# Side-chain requirements of a minibinder against a Bacteroidaceae SMI1/KNR4 family protein

The target was an SMI1/KNR4 family protein from Bacteroidaceae. Its binding site centred on strands and a connecting loop, where aromatic and aliphatic side chains lay among charged residues and accessible backbone groups.

Target sequence: MNKINSDIAYLIELLRNKGIIFTKGLSDKEILDIEETFRFTFPPDLKLFLQIALPISNGFVDWYSTKDVKSRLDWVFEGIAFDIRNNAFWHADWGEKPDSLAEQIHIAELFYNNCPKLIPIYSHRFLPASPCEMGNPVLSIYQTDIIYYGNDLLTYLCNEFGIRNYKSSFQREEPKHIEFWSDFL

Starting sequence of the 65-residue helical minibinder: MREILREFRRKFIGIPDEFYEKFRAYVLSGGDADPRAKVEAQLAKHPEKREEFYALLERYEEMRR

Predicted complex (target, then binder):
Amino acid sequence: MNKINSDIAYLIELLRNKGIIFTKGLSDKEILDIEETFRFTFPPDLKLFLQIALPISNGFVDWYSTKDVKSRLDWVFEGIAFDIRNNAFWHADWGEKPDSLAEQIHIAELFYNNCPKLIPIYSHRFLPASPCEMGNPVLSIYQTDIIYYGNDLLTYLCNEFGIRNYKSSFQREEPKHIEFWSDFL
Amino acid sequence: MREILREFRRKFIGIPDEFYEKFRAYVLSGGDADPRAKVEAQLAKHPEKREEFYALLERYEEMRR
């Protein structure tokens, strides 16, 4: 077992000690089926985490439920659209804001569909799928109020579930820049 | 307004989203008594965060004046 595998496996044991329930990790086929259905590729750290053991406690994504995954994925753009409609949100990179609300939402959706996908992890926390590398930052999403909950997946899990004595050389001191999403931060 | 909500989320990582939703409702109401009572009910479930939360709440209420 290589270093990242053992570091994640140990973190999972610490999470079990916090009361998180895990079942059998996702198979390679299950990973590929999810990636095909929802059109993203799991970054290596999240893939490995879900394949070592699958968390099933309340708040975690039910990867066997298309409805649950779609609902969580939809949260992101629904939140942006809400702020466009109700809080006059307009992103600087979208060009001039048109007068029509329908046109505003359409433009926003076009840009949203071309930015890095956000993969749900737990509650309203998301990991960018791009770049497809370890160490992408975890974001907490509430409408256009977007903040870091961890510089990387391992640190995020420690922060969320109160693990204080975990160290891994794969934890980052600074968050990576993520196209589009870092502009909210 | 958004700054106080962001500060809450940063300070209370790991607290159930229901608590944030009650606090957000209180802030967006402009400080109404009914939403405030709901925030207090949620806070009772997290006594370890009382001091920090009341410091934040005091700042919000001063900022509103």
């Amino acid at each position: 077992m290589n270093k990242i595998n053992s570091d994640i496996a140990y973190l999972i044991e610490l999470l079990r000690n916090k009361g998180i329930i895990f079942t059998k990790g996702l198979s390679d086929k299950e990973i590929l089926d999810i990636e095909e259905t929802f059109r993203f590729t799991f970054p290596p750290d999240l893939k490995l985490f879900l394949q070592i053991a699958l968390p099933i406690s309340n708040g975690f994504v039910d990867w066997y439920s298309t409805k649950d995954v779609k609902s969580r994925l939809d949260w992101v753009f629904e939140g942006i659209a809400f702020d466009i409609r109700n809080n006059a949100f307009w992103h600087a990179d979208w060009g001039e804001k048109p007068d029509s609300l329908a046109e505003q939402i359409h433009i926003a959706e076009l840009f949203y569909n071309n930015c890095p996908k956000l993969i749900p992890i737990y509650s309203h926390r998301f990991l960018p799928a791009s770049p497809c590398e370890m160490g992408n930052p975890v974001l907490s999403i509430y409408q256009t109020d977007i903040i870091y909950y961890g510089n990387d997946l391992l640190t995020y899990l420690c922060n969320e579930f109160g693990i204080r004595n975990y160290k891994s050389s794969f934890q980052r001191e600074e968050p990576k820049h993520i196209e589009f999403w870092s502009d909210f931060l | 307004m958004r700054e106080i909500l962001r500060e809450f989320r940063r300070k209370f990582i790991g607290i159930p989203d229901e608590f944030y939703e009650k606090f957000r409702a209180y802030v967006l109401s402009g400080g109404d008594a009914d939403p405030r009572a709901k925030v207090e009910a949620q806070l009772a479930k997290h006594p370890e965060k009382r001091e920090e939360f009341y410091a934040l709440l005091e700042r919000y209420e001063e900022m509103r004046r």

All structures and outcomes below were predicted by a structural model and, though plausible, have not been verified by experiment. At each step, a script mutated the best binder so far, termed the reference, and the variant was compared with it.

## Helices 1 and 2 and the scaffold behind them

In step 1, Arg9Lys/Arg10Lys/Tyr20Trp was predicted to diminish binding, and the starting design remained the reference. Binder Arg9, in helix 1, had hydrogen-bonded to target Ser140 and to the backbone of Ser140 and Asp145, and had formed a salt bridge with that aspartate. Binder Arg10 had only grazed target Ile147, while Tyr20, in binder helix 2, had rested against target Tyr142. The variant could not be placed reliably. Lysine keeps the charge of arginine but lacks its branched array of hydrogen-bond donors, and tryptophan needs more room than tyrosine, although neither effect was isolated.

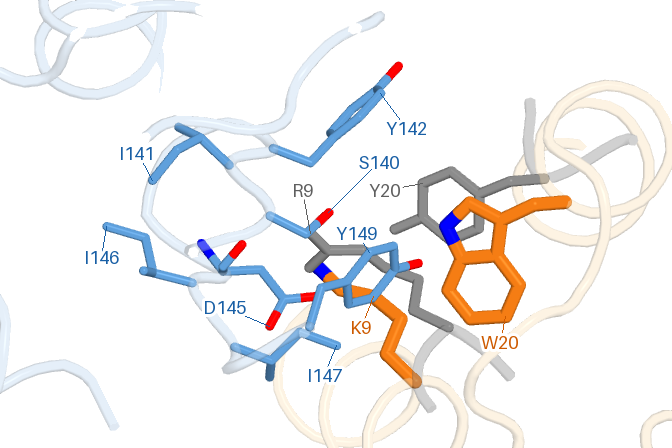
Arg9Lys/Tyr20Trp laid onto the earlier pose near target Ser140, Tyr142 and Asp145, with old side chains gray, new ones orange and target residues blue. Here and below, any dashes link polar atoms that lie close in one sampled model; only those that persist from model to model count as bonds in the text.

Step 2, Asp34Glu/Pro35Tyr, gave stronger predicted binding and became the reference. Neither position, both in binder helix 3, made a persistent target contact before or after, so the contacts did not explain the gain. Replacing proline may have favoured the local helical structure, but the two mutations were not tested apart.

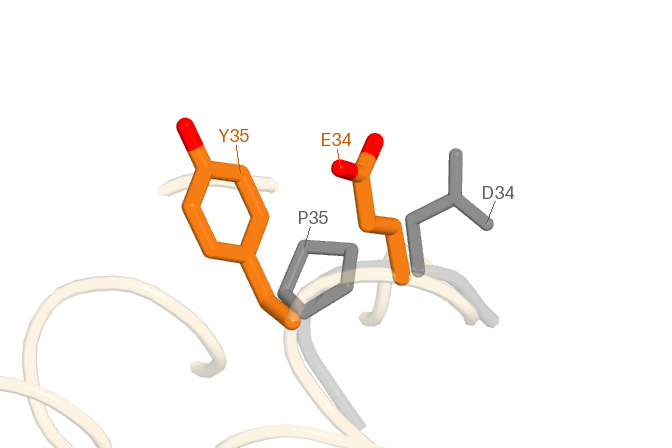
Asp34Glu/Pro35Tyr, with no target residue close enough to be drawn.

With Arg10Tyr/Asp17Glu/Arg24Trp in step 3, the modelled interface deteriorated and the variant was discarded. In helix 2, binder Asp17 had formed a hydrogen bond with target Ser123 and a salt bridge with target Arg125, and binder Arg24 had hydrogen-bonded to target Gln143. Binder Arg10 had lain just within reach of target Ile147. No dependable arrangement emerged afterwards. The longer glutamate may have misplaced the carboxylate, or either new aromatic ring may have fitted poorly.

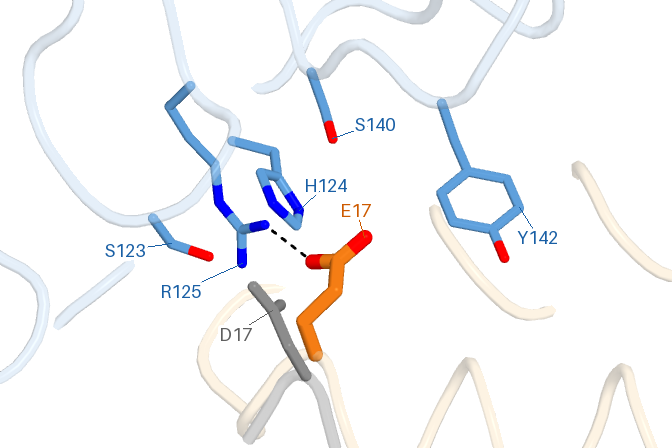
Asp17Glu with target Ser123, His124, Arg125 and Tyr142.

## Charged contacts at the strands and their margins

Step 4 introduced Arg9Tyr alone, and predicted binding was much weaker. In the reference, which was retained, binder Arg9 had combined its hydrogen bonds to target Ser140 and the Asp145 backbone with packing against target Tyr142, Ile147 and Tyr149. The tyrosine variant had no well-defined position on the target. A rigid ring bearing one hydroxyl probably could not replace a flexible chain ending in several hydrogen-bond donors.

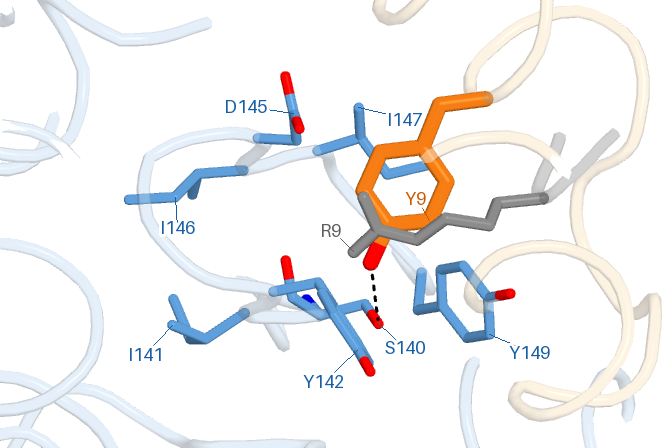
Arg9Tyr among target Ser140, Tyr142, Asp145, Ile147 and Tyr149.

The Asp17Asn variant of step 5 was far less likely to bind, by the model, and was rejected. Binder Asp17 had linked target Ser123 and Arg125, whereas the complex with asparagine was too uncertain for contacts to be assigned. Asparagine is almost the same size and can still form hydrogen bonds, which suggested that the negative charge facing target Arg125 was the important feature.

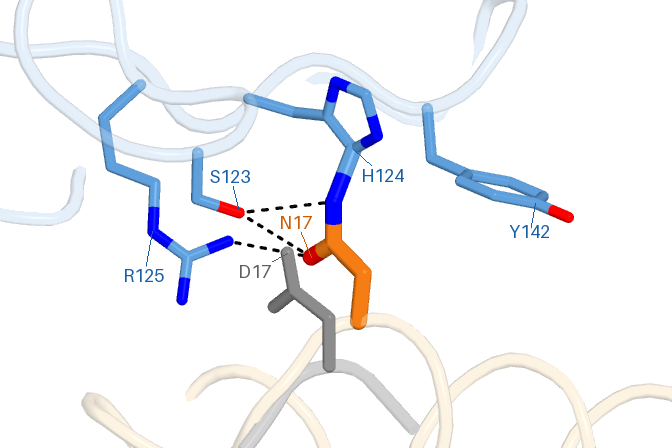
Asp17Asn beside target Ser123, His124, Arg125 and Tyr142.

In step 6, Arg2Glu was predicted to diminish binding and was not kept. At the start of helix 1, binder Arg2 had formed salt bridges with target Asp83 and Asp145 and a hydrogen bond with target Thr144. The model found no convincing placement for the variant. Reversing the charge probably turned attraction to this acidic patch into repulsion.

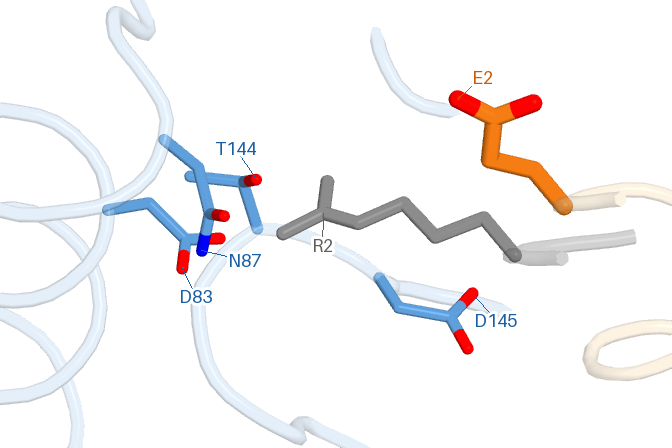
Arg2Glu with target Asp83, Asn87, Thr144 and Asp145.

Step 7, Arg6Ser/Ile15Val, left predicted binding about the same, and the reference stood. Binder Arg6, in helix 1, had paired with the charge of target Asp145 and lain against target Ile147, whereas serine made only a hydrogen bond to the aspartate. At binder loop position 15, isoleucine and valine both merely brushed target Arg125. The salt bridge from position 6 thus appeared replaceable by a small polar contact, at least in this combination.

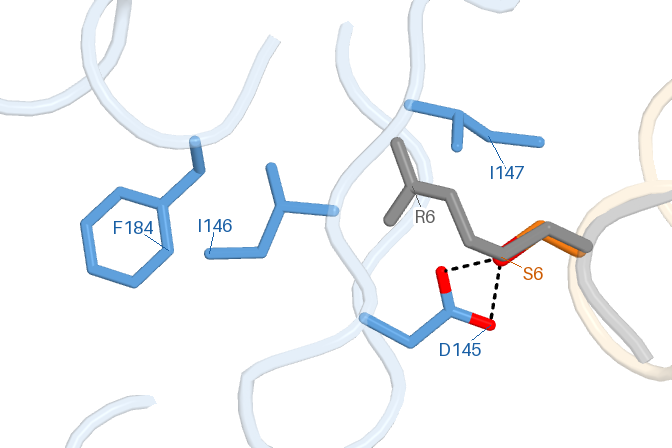
Arg6Ser near target Asp145, Ile146, Ile147 and Phe184.

After Arg6Gln/Arg9Ser in step 8, the modelled interface deteriorated sharply, and both mutations were dropped. The two binder arginines had each engaged target Asp145 and Ile147, and without them the binding geometry was unresolved. Because position 6 had tolerated serine, loss of Arg9 was the likelier cause, a serine there presumably being too short to reach the target backbone. A contribution from the glutamine could not be excluded.

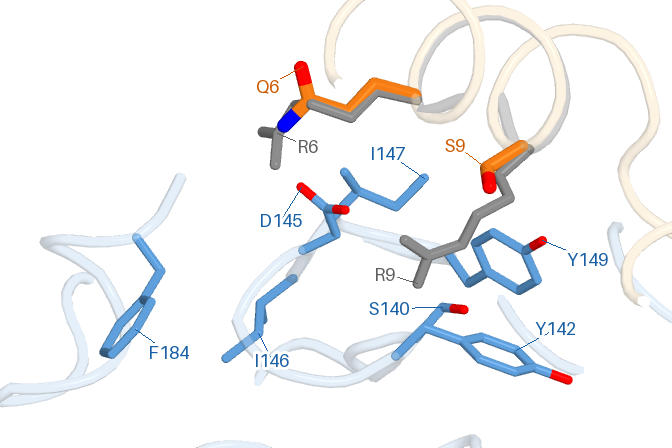
Arg6Gln/Arg9Ser laid onto the earlier pose, with target Ser140, Tyr142, Asp145 and Ile147.

## The rim of the interface and outlying positions

Arg24Tyr, in step 9, made little difference to predicted binding and was not adopted. The hydrogen bond from binder Arg24 to target Gln143 gave way to glancing contacts with target Phe82 and Gln143. Either that bond contributed little or the ring made up for its loss.

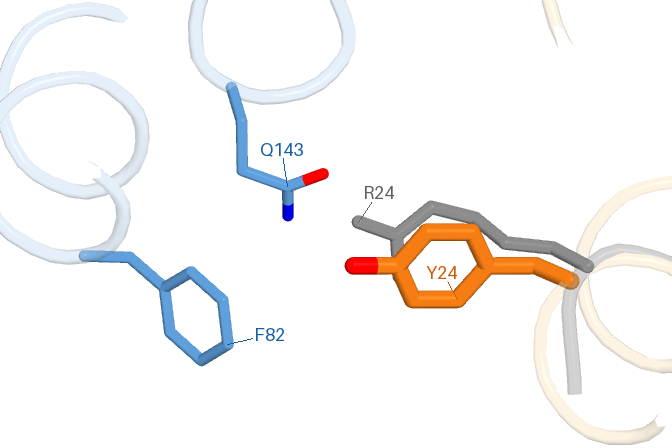
Arg24Tyr with target Phe82 and Gln143.

Step 10 tested Met63Leu, which was about as likely to bind as the reference, by the model, and did not replace it. Neither side chain at this position near the end of binder helix 4 engaged the target consistently, in keeping with a conservative hydrophobic exchange away from the site.

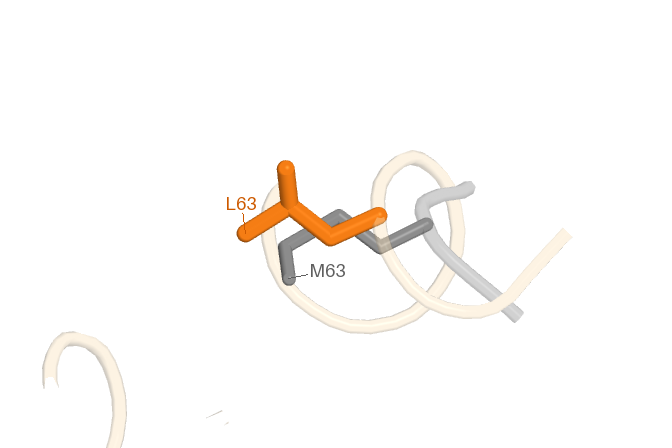
Met63Leu, with no target residue near enough to appear.

In step 11, Arg10Ile/Lys22Leu/Arg36Asp was predicted to boost binding, and all three mutations were carried forward. Binder Ile10 packed against target Ile147, which the arginine had only skimmed. Binder positions 22 and 36, in helices 2 and 3, had no lasting target contact in either form. Elsewhere, binder Asp17 gained packing against target Tyr142, and the backbone of binder Arg9 lost a hydrogen bond to target Tyr149. The pairing of two aliphatic side chains was a plausible source of the gain, but it could not be separated from the other mutations.

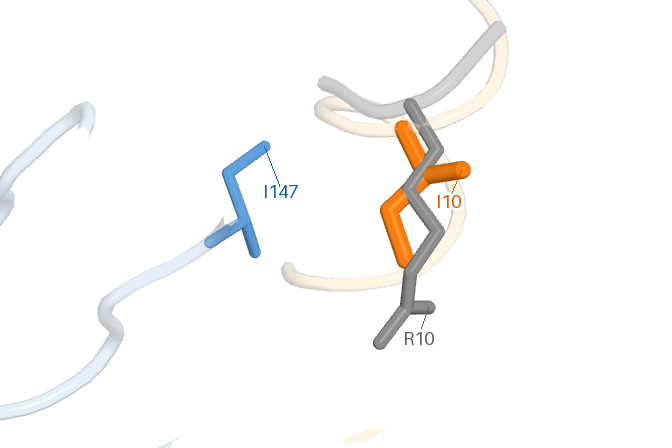
Arg10Ile next to target Ile147.

## The central contacts and the supporting helices

The Arg6Trp/Tyr20Phe variant of step 12 showed much weaker predicted binding and was set aside. Binder Arg6 had formed a salt bridge with target Asp145, packed against target Ile147 and hydrogen-bonded to the backbone of target Ile146. Binder Tyr20 had leaned on target Tyr142. No trustworthy complex was obtained for the variant. Given the earlier tolerance of serine, the bulk of tryptophan may have mattered more than the lost charge, although removal of the Tyr20 hydroxyl could also have been responsible.

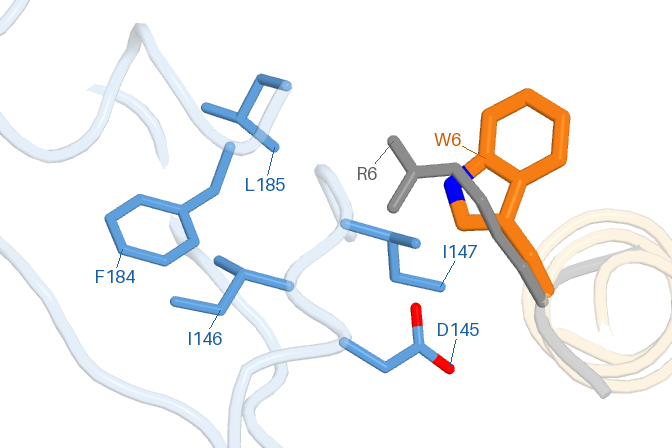
Arg6Trp laid onto the earlier pose, with target Asp145, Ile146, Ile147, Phe184 and Leu185.

Phe53Leu, in step 13, was predicted to diminish binding greatly, leaving the reference in place. Binder Phe53, in helix 4, had made no sustained contact with the target, yet the variant could not be positioned with any certainty. Direct contacts offered no explanation. The aromatic ring may have supported the fold that presented helices 1 and 2.

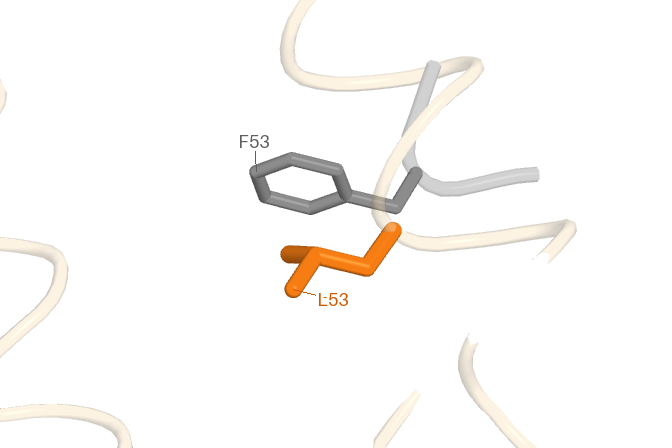
Phe53Leu, with no target residue within drawing distance.

Step 14 combined Arg9Leu/Arg24Glu, and the variant was far less likely to bind, by the model. It was not retained. Binder Arg9 had bonded to target Ser140 and Asp145, and binder Arg24 to target Gln143, but the new side chains could not be assigned reliable contacts. Leucine can supply nonpolar packing but no side-chain hydrogen bonds, so the result again fitted a need for the guanidinium group at position 9. The charge reversal at position 24 may have added to the loss.

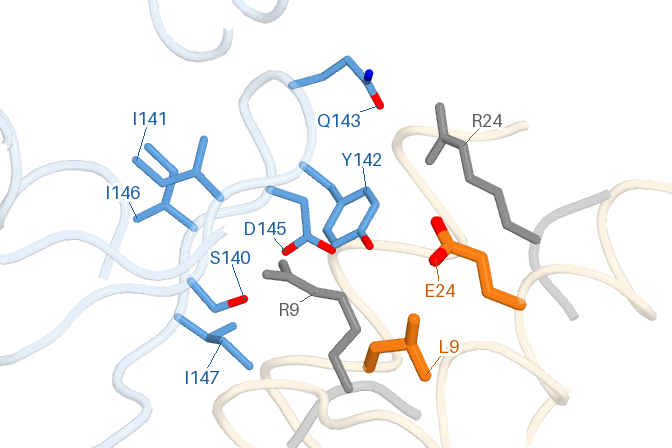
Arg9Leu/Arg24Glu laid onto the earlier pose, with target Ser140, Tyr142, Gln143 and Asp145.

With Leu28Glu in step 15, the modelled interface improved greatly, and the variant became the reference. Neither leucine nor glutamate at this position in binder helix 2 held a stable target contact, so the contacts left the gain unexplained. A charged side chain may have suited the local surface better or helped to steady the helix.

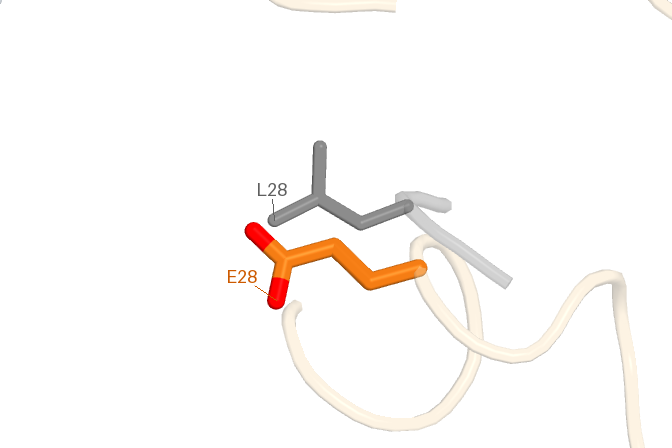
Leu28Glu, with no target residue close enough to be shown.

In step 16, Ile10Val left predicted binding essentially unchanged, and isoleucine was kept. Both side chains sat against target Ile147, suggesting that the smaller branched residue was sufficient for this hydrophobic contact.

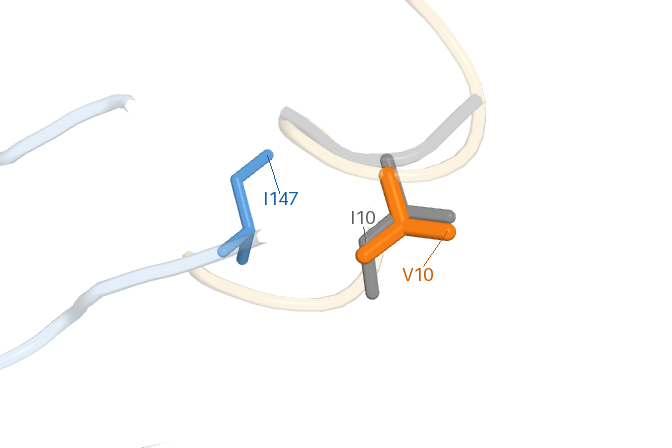
Ile10Val beside target Ile147.

## The interface as a whole

The best design was that of step 15, which carried Arg10Ile/Lys22Leu/Leu28Glu/Asp34Glu/Pro35Tyr/Arg36Asp. Its predicted binding was much stronger than that of the starting design, and its interface was modelled with confidence.

Final sequence: MREILREFRIKFIGIPDEFYELFRAYVESGGDAEYDAKVEAQLAKHPEKREEFYALLERYEEMRR

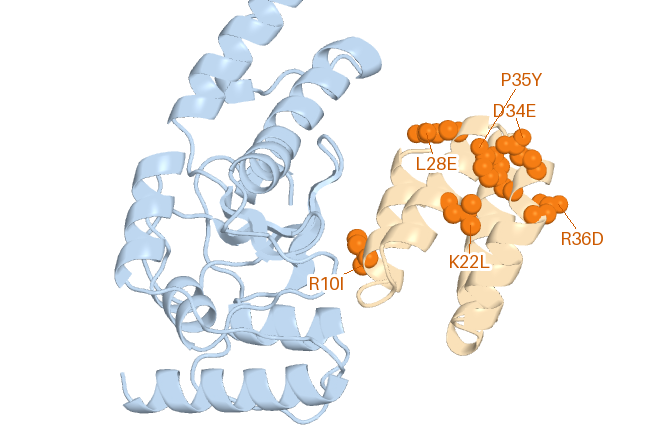
The final complex, with the target pale blue, the binder pale orange and side chains that differ from the start as orange spheres.

The predictions most clearly favoured arginine at binder position 9, bonding to target Ser140 and Asp145, and aspartate at position 17, facing target Ser123 and Arg125. They also preferred arginine to glutamate at binder position 2, near target Asp83. Around these anchors, the binder accepted isoleucine or valine at position 10 against target Ile147, arginine or serine at position 6, and arginine or tyrosine at position 24. Binder Tyr20 and Glu21 both contacted target Tyr142 in the final model, although neither was tested alone.

Away from the site, the predictions favoured phenylalanine at binder position 53 and glutamate at position 28, in each case over leucine. They argued against replacing binder Arg9, neutralising Asp17 or making position 2 acidic and, less certainly, against tryptophan at position 6.